The target was a bacterial transcriptional activator domain-containing protein from Streptomyces.

Target sequence: MRSEGIHRRAAAEELLLALDRYLSAHQAALAAIVVDPYRETAHRIAIEVHAAEGNIACAVKHYLEYRRLLQQELKVSPSPRMTELIRELTTA

Starting minibinder sequence: MLERVLSDFSSEDGELNAELFSILKRFATKVIKKKDNAPPYEKENAISQVAYIFQMLSKDYRKKIIDFIKKEFPDYKLGKEIVETLEKLL

Modelled complex:
């Protein structure tokens, strides 16, 4: 009879599990950046976590720091996928 | 001189500032249109995020973003609140 359970309690548990997955992904992305600072997928995950938390300012800051790192060290720009991510986060 | 070399990229990169200006115009537009009638805590959070990004801009671009918001959103309460906050940060 609890099979259809839900109440607000089950919905709250799903929300907490989703949050935990985001925090774990953020921690993994940060660790990957320490090992390989040029790994774009790690930076994109970190940016996406900031956005999921509603912190667009930190997403933009991380993007600009990454863009500057690539320009300074490798003389390249972020991929179009990274640029599109920021555009999607900031467009109405 | 050494200080100038180390700081060149953040303040003198014209393309970085132009990109950031475009990003902030889009974000401010989104915020003003979506949050003008939002609860105070949501508006305060949105203003803080706009101000955070604003402070990454060069002084010339700071003036330009304020003019943009005044011109495009003169009838939005949140647009006026944002301009008031940003003018303190010029």
């Amino acid at each position: 009879m609890r099979s259809e359970g839900i109440h607000r309690r089950a919905a709250a548990e799903e929300l907490l599990l989703a949050l935990d997955r985001y925090l774990s992904a953020h921690q993994a992305a940060l660790a990957a950046i320490v090992v390989d600072p040029y790994r774009e997928t790690a930076h994109r995950i970190a940016i996406e976590v900031h956005a999921a938390e509603g912190n667009i300012a930190c997403a933009v800051k991380h993007y600009l720091e990454y863009r500057r790192l690539l320009q300074q060290e490798l003389k390249v720009s972020p991929s179009p996928r990274m640029t599109e991510l920021i555009r999607e986060l900031t467009t109405a | 001189m050494l200080e100038r070399v180390l700081s060149d990229f953040s303040s003198e990169d014209g393309e970085l500032n132009a990109e950031l200006f475009s990003i902030l115009k889009r974000f401010a537009t989104k915020v003003i249109k979506k949050k003008d009638n939002a609860p105070p805590y949501e508006k305060e959070n949105a203003i803080s995020q706009v101000a955070y990004i604003f402070q990454m801009l060069s002084k010339d671009y700071r003036k330009k973003i304020i003019d943009f918001i005044k011109k495009e959103f003169p009838d939005y309460k949140l647009g006026k609140e944002i301009v008031e906050t940003l003018e303190k940060l010029l």

All structures and binding outcomes described here were predicted by computation, and none was measured in an experiment.

## Trial 1: Phe73 to His

Binder Phe73, a loop residue with no persistent contact with the target, was changed to His. Predicted binding was greatly reduced relative to the starting design, which remained the baseline. The variant could not be placed reliably on the target. Interface contacts did not explain this result, although a more polar ring may have disturbed the binder's own packing.

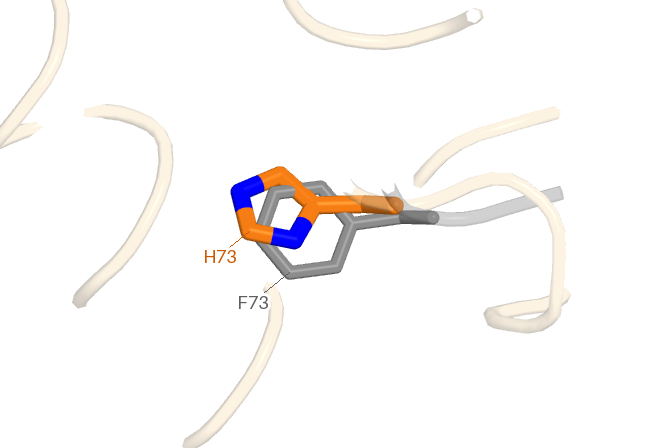
Phe73 to His, overlaid on the baseline pose, with the old side chain in gray and the new in orange; target residues, blue in other close-ups, are too distant to appear. The close-ups each come from a single predicted structure, whose polar contacts are dashed; a bond that most other predictions lack is treated as absent in the text.

## Trial 2: Ser10 to Asp and Leu20 to Phe

Two binder replacements were combined: Ser10 to Asp in a loop, and Leu20 to Phe in helix 2. Ser10 had no lasting target partner, whereas Leu20 rested against target Leu64. Predicted affinity decreased sharply, and neither replacement was kept. No dependable bound arrangement emerged. A phenyl ring may have been too bulky for the leucine-to-leucine contact, but its effect could not be separated from that of the new loop charge.

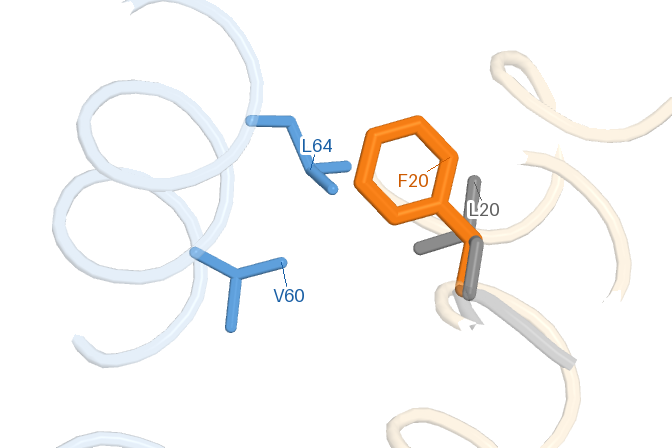
Leu20 to Phe, overlaid on the baseline pose, with target Val60 and Leu64.

## Trial 3: Glu19 to Phe and Arg26 to Gly

Binder helix 2 received Glu19 to Phe and Arg26 to Gly. Glu19 had hydrogen-bonded to target Tyr63 and formed a salt bridge with target Arg67, packing against both. Arg26 had only grazed target Arg87, Thr90 and Thr91. The pair greatly reduced predicted binding and was discarded. The variant's position on the target was uncertain. Phenylalanine cannot supply the polar interactions of a carboxylate, and glycine tends to destabilize helices, so either replacement could have contributed.

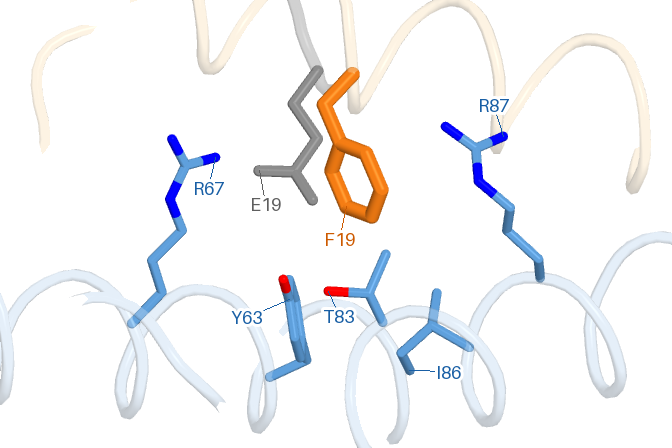
Glu19 to Phe, with target Tyr63, Arg67, Thr83, Ile86 and Arg87.

## Trial 4: Glu19 to Lys and Tyr52 to Gly

This trial changed binder Glu19 to Lys and Tyr52 to Gly. Glu19 had engaged target Tyr63 and Arg67, while Tyr52, in helix 3, had lain against target Ala57 and Lys61. A large decrease in predicted affinity followed, and the baseline was retained. New contacts could not be assigned with confidence. Lysine would bring a positive charge next to target Arg67, and glycine would remove the tyrosine's packing surface; both were plausible causes.

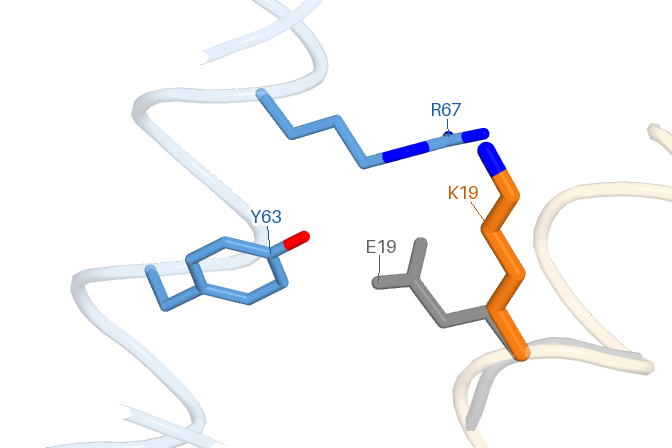
Glu19 to Lys, superimposed on the baseline pose, with target Tyr63 and Arg67.

## Trial 5: Glu15 to Arg and Leu20 to Phe

Glu15 to Arg was paired with Leu20 to Phe, both in binder helix 2. Glu15 had made marginal contact with target Arg67, and Leu20 had packed against target Leu64. Predicted binding was much reduced, so the pair was dropped. The modelled complex was unreliable. Repulsion between the arginines or crowding at position 20 might have been responsible. Both trials containing Phe20 had fared poorly, but neither tested it alone.

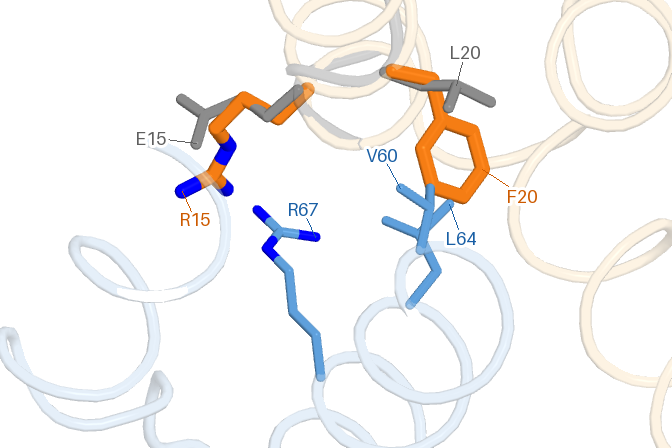
Leu20 to Phe and Glu15 to Arg, overlaid on the baseline pose, with target Val60, Leu64 and Arg67.

## Trial 6: Arg26 to Glu and Ile53 to Val

The binder replacements were Arg26 to Glu in helix 2 and Ile53 to Val in helix 3. Arg26 had brushed target Arg87, Thr90 and Thr91, and Ile53 had sat against target Ala57 and Val60. Predicted affinity decreased markedly, leaving the baseline in place. No trustworthy binding geometry was obtained. Valine, one carbon smaller, may have covered the hydrophobic patch less fully, but the accompanying charge reversal prevented any firm attribution.

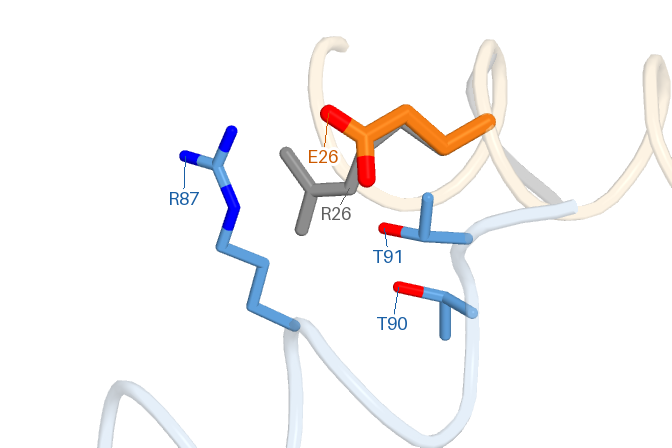
Arg26 to Glu, superimposed on the baseline pose, with target Arg87, Thr90 and Thr91.

## Trial 7: Tyr41 to Ala

The single replacement Tyr41 to Ala shortened a residue in binder helix 3 that had no consistent contact with the target. Predicted binding was greatly reduced, and tyrosine was retained. The variant had no well-defined placement, and the contacts offered no explanation. The large aromatic side chain may have helped maintain the binder's fold.

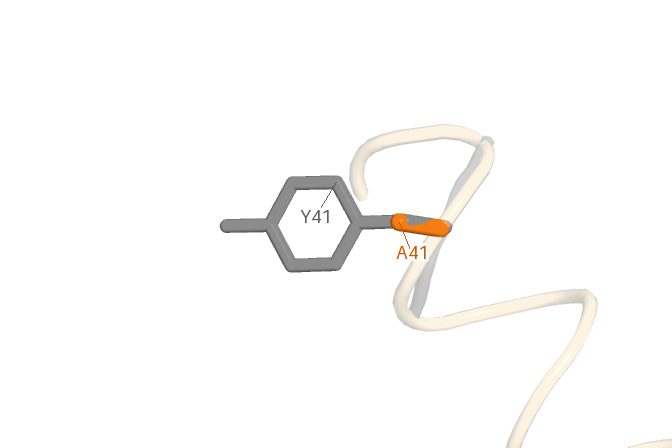
Tyr41 to Ala, with no target residue near enough to be drawn.

## Trial 8: Leu20 to Lys and Phe27 to Met

Two hydrophobic residues of binder helix 2 were changed, Leu20 to Lys and Phe27 to Met. Leu20 had contacted target Leu64. Phe27 had packed against target Ile56 and Thr90, with a hydrogen bond joining its backbone to that of Thr90. The combination caused a steep decrease in predicted affinity and was not kept. Its interface could not be modelled reliably. A charge beside nonpolar target Leu64 and the loss of the aromatic ring could each have been unfavorable.

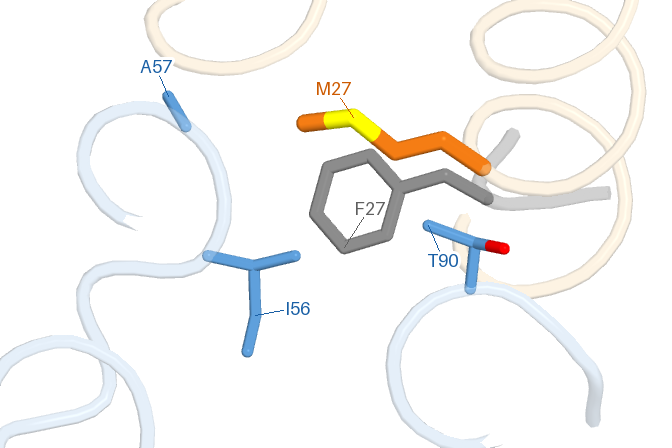
Phe27 to Met, with target Ile56, Ala57 and Thr90.

## Trial 9: Arg26 to Glu

Binder Arg26 to Glu was tested alone, reversing the charge of a residue in light contact with target Arg87, Thr90 and Thr91. Predicted binding was strongly reduced, and the baseline stood. No credible pose was found. This replacement was therefore sufficient for a loss like that in trial 6, leaving the effect of Val53 unknown. The sparse contacts did not explain the result, nor did simple charge pairing, which would have favored glutamate near target Arg87.

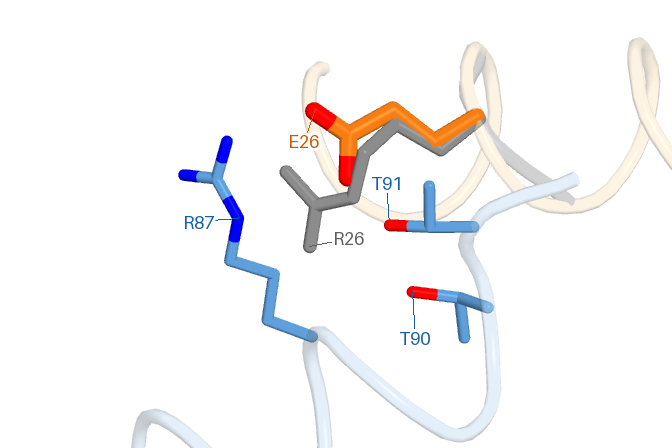
Arg26 to Glu, overlaid on the baseline pose beside target Arg87, Thr90 and Thr91.

## Trial 10: Phe27 to Ile

Binder Phe27, which had packed against target Ile56 and Thr90 and shared a backbone hydrogen bond with the latter, was changed to Ile. Predicted affinity decreased, and the replacement was not adopted. Ile27 still rested on target Thr90, but the Ile56 contact and the hydrogen bond were lost. Elsewhere, binder Glu15 gained a salt bridge with target Arg67, which evidently did not compensate. The shorter, branched side chain probably could not span the surface covered by the ring.

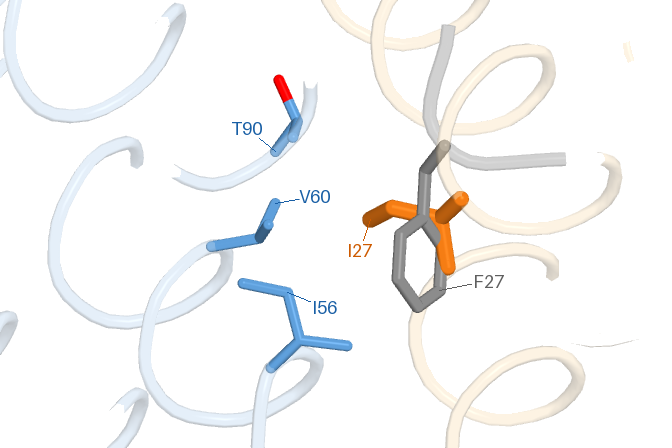
Phe27 to Ile, with target Ile56, Val60 and Thr90.

## Trial 11: Glu19 to Gln

Glu19 to Gln put a neutral amide in place of the binder carboxylate that had interacted with target Tyr63 and Arg67. The result was a large reduction in predicted binding, and glutamate was kept. The bound orientation became uncertain. Glutamine has nearly the same size and can still form hydrogen bonds, so the negative charge facing target Arg67 was probably what mattered. This reading also fitted the paired trials containing Phe19 and Lys19.

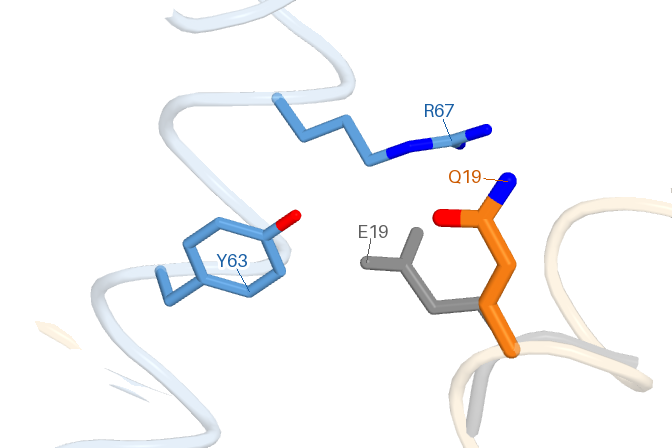
Glu19 to Gln, superimposed on the baseline pose, with target Tyr63 and Arg67.

## Trial 12: Phe27 to Met

Phe27 to Met was made on its own, removing the binder ring that had lain across target Ile56 and Thr90. Predicted affinity decreased greatly, so the baseline was retained. No dependable contacts could be identified. Together with the isoleucine result, this suggested that hydrophobicity alone was insufficient at position 27, and that a broad, rigid ring suited the site better than a branched or flexible chain.

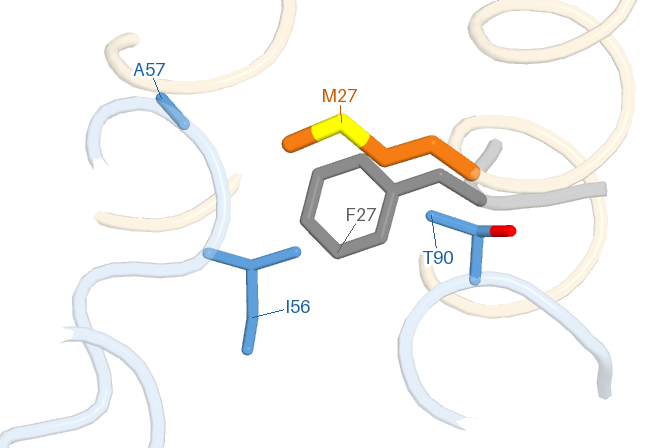
Phe27 to Met, shown beside target Ile56, Ala57 and Thr90.

## Trial 13: Ile23 to Leu and Phe27 to Ile

Ile23 to Leu and Phe27 to Ile altered neighboring turns of binder helix 2. Ile23 had nestled among target Val60, Tyr63, Ile86 and Thr90, while Phe27 had met target Ile56 and Thr90. Predicted binding was severely reduced, and both replacements were discarded. The variant lacked a reliable pose. Because the loss exceeded that with Ile27 alone, leucine's different branching may have fitted position 23 poorly, at least in this combination.

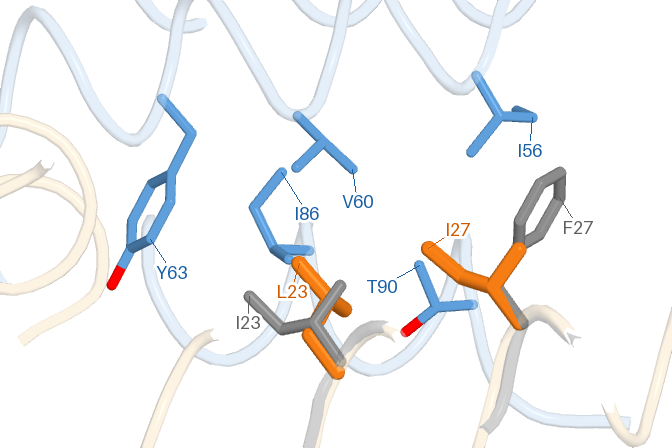
Ile23 to Leu and Phe27 to Ile, overlaid on the baseline pose, with target Ile56, Val60, Tyr63, Ile86 and Thr90.

## Trial 14: Arg26 to Phe

Binder Arg26 to Phe introduced an aromatic ring where arginine had skimmed target Arg87, Thr90 and Thr91. There was a large decrease in predicted affinity, and arginine stayed. The complex could not be predicted with confidence. With acidic and aromatic replacements each disfavored alone, a long, positively charged side chain appeared useful here, possibly within the binder itself. The target contacts did not reveal why.

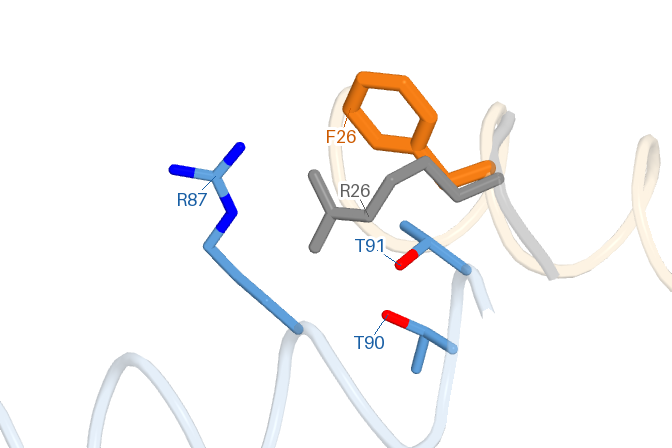
Arg26 to Phe, with target Arg87, Thr90 and Thr91.

## Trial 15: Arg26 to Tyr and Gln49 to Met

Binder Arg26 to Tyr, at the interface margin, was combined with Gln49 to Met in helix 3. Gln49 had hydrogen-bonded to the backbone of target Gly54, Ile56 and Ala57, and packed against target Asn55 and Ala57. Predicted binding was greatly reduced, and neither change was carried forward. No convincing placement resulted. Methionine cannot reproduce the amide's hydrogen bonds, but the sensitivity of position 26 meant that losing arginine might also have accounted for the outcome.

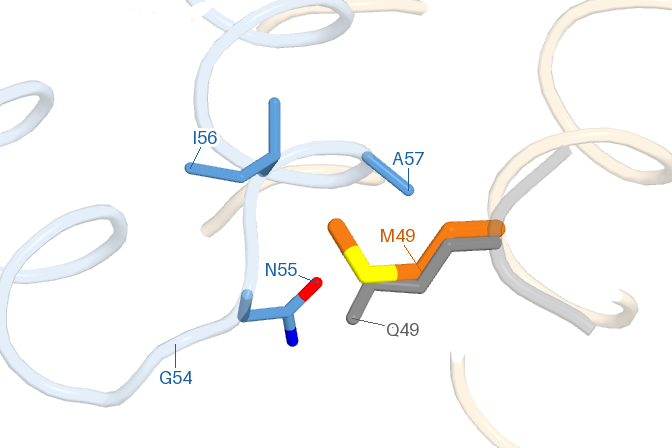
Gln49 to Met, superimposed on the baseline pose, with target Gly54, Asn55, Ile56 and Ala57.

## Trial 16: Phe9 to Leu and Glu15 to Asp

The binder received Phe9 to Leu in a loop and Glu15 to Asp in helix 2. Phe9 had leaned against target Arg68, and Glu15 had only grazed target Arg67. Predicted affinity increased, and this variant became the baseline. Leu9 no longer packed against Arg68 and made only faint contact with target Gln72, while Asp15 remained marginal to Arg67. Binder Lys30 gained packing against target Thr90. The smaller side chains may have allowed the binder to settle differently, but neither could be credited individually.

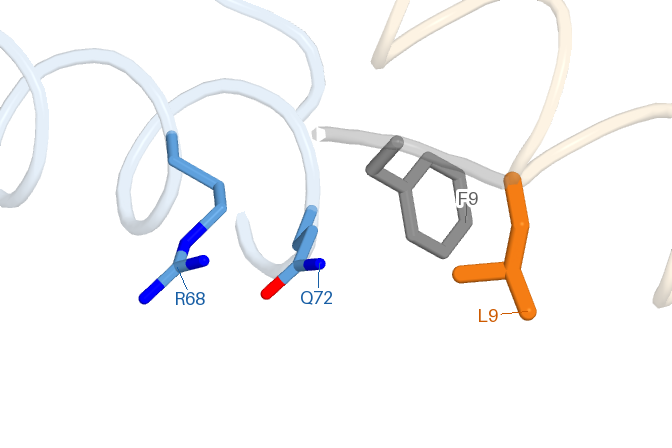
Phe9 to Leu, with target Arg68 and Gln72.

## Trial 17: Ile53 to Leu

On the baseline carrying Leu9 and Asp15, binder Ile53 was changed to Leu. This helix 3 residue had packed against target Ala57 and Val60. Predicted binding was improved, and the replacement was kept. Leu53 retained the same partners, and binder loop residue Asp13 gained a salt bridge with target Arg68. Leucine preserves isoleucine's hydrophobic volume and is generally better suited to helices, which may have refined the fit. The unchanged local contacts did not themselves explain the gain.

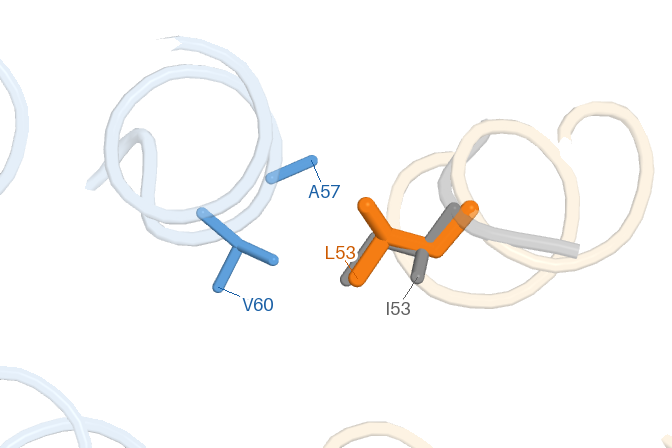
Ile53 to Leu, with target Ala57 and Val60.

## Final design and predicted preferences

The best design came from trial 17 and carried Phe9 to Leu, Glu15 to Asp and Ile53 to Leu. Its predicted binding was greatly improved over the start, and its interface was modelled with confidence.

Final binder sequence: MLERVLSDLSSEDGDLNAELFSILKRFATKVIKKKDNAPPYEKENAISQVAYLFQMLSKDYRKKIIDFIKKEFPDYKLGKEIVETLEKLL

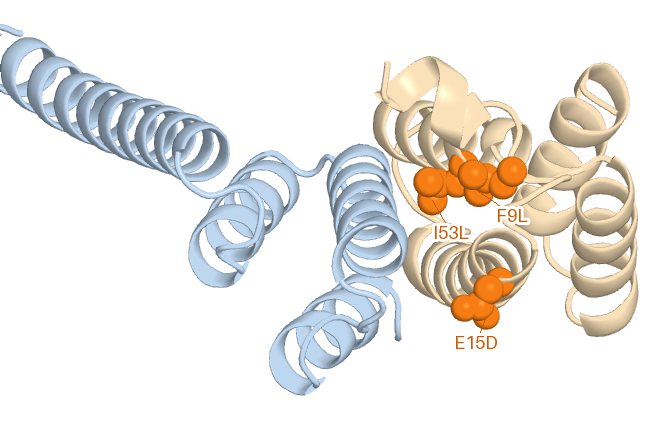
The final complex, with the target in pale blue, the binder in pale orange and the side chains that differ from the start as orange spheres.

The predictions favored a hydrophobic face formed by binder helices 2 and 3. Aliphatic side chains occupied its center: Leu20 against target Leu64, Ile23 among target Val60, Tyr63, Ile86 and Thr90, and Leu53 against target Ala57 and Val60. Single replacements supported leucine over isoleucine at binder position 53, an aromatic ring at 27 over target Ile56 and Thr90, and a negative charge at 19 facing target Tyr63 and Arg67.

Other modelled interactions were not tested individually. Binder Gln49 hydrogen-bonded to the target backbone around Gly54 to Ala57, and binder Lys30 to the backbone of target Leu89. Binder Tyr52 and Met56 packed against target Lys61, with the tyrosine also forming a hydrogen bond, and binder Asp13 paired with target Arg68.

The predictions disfavored neutralizing binder Glu19, exchanging Phe27 for Ile or Met, and replacing Arg26, Tyr41 or Phe73 with the residues tried, although those three made little or no target contact. Bulk or charge at position 20 and glycine in the interface helices also fared poorly, but were tested only alongside other replacements.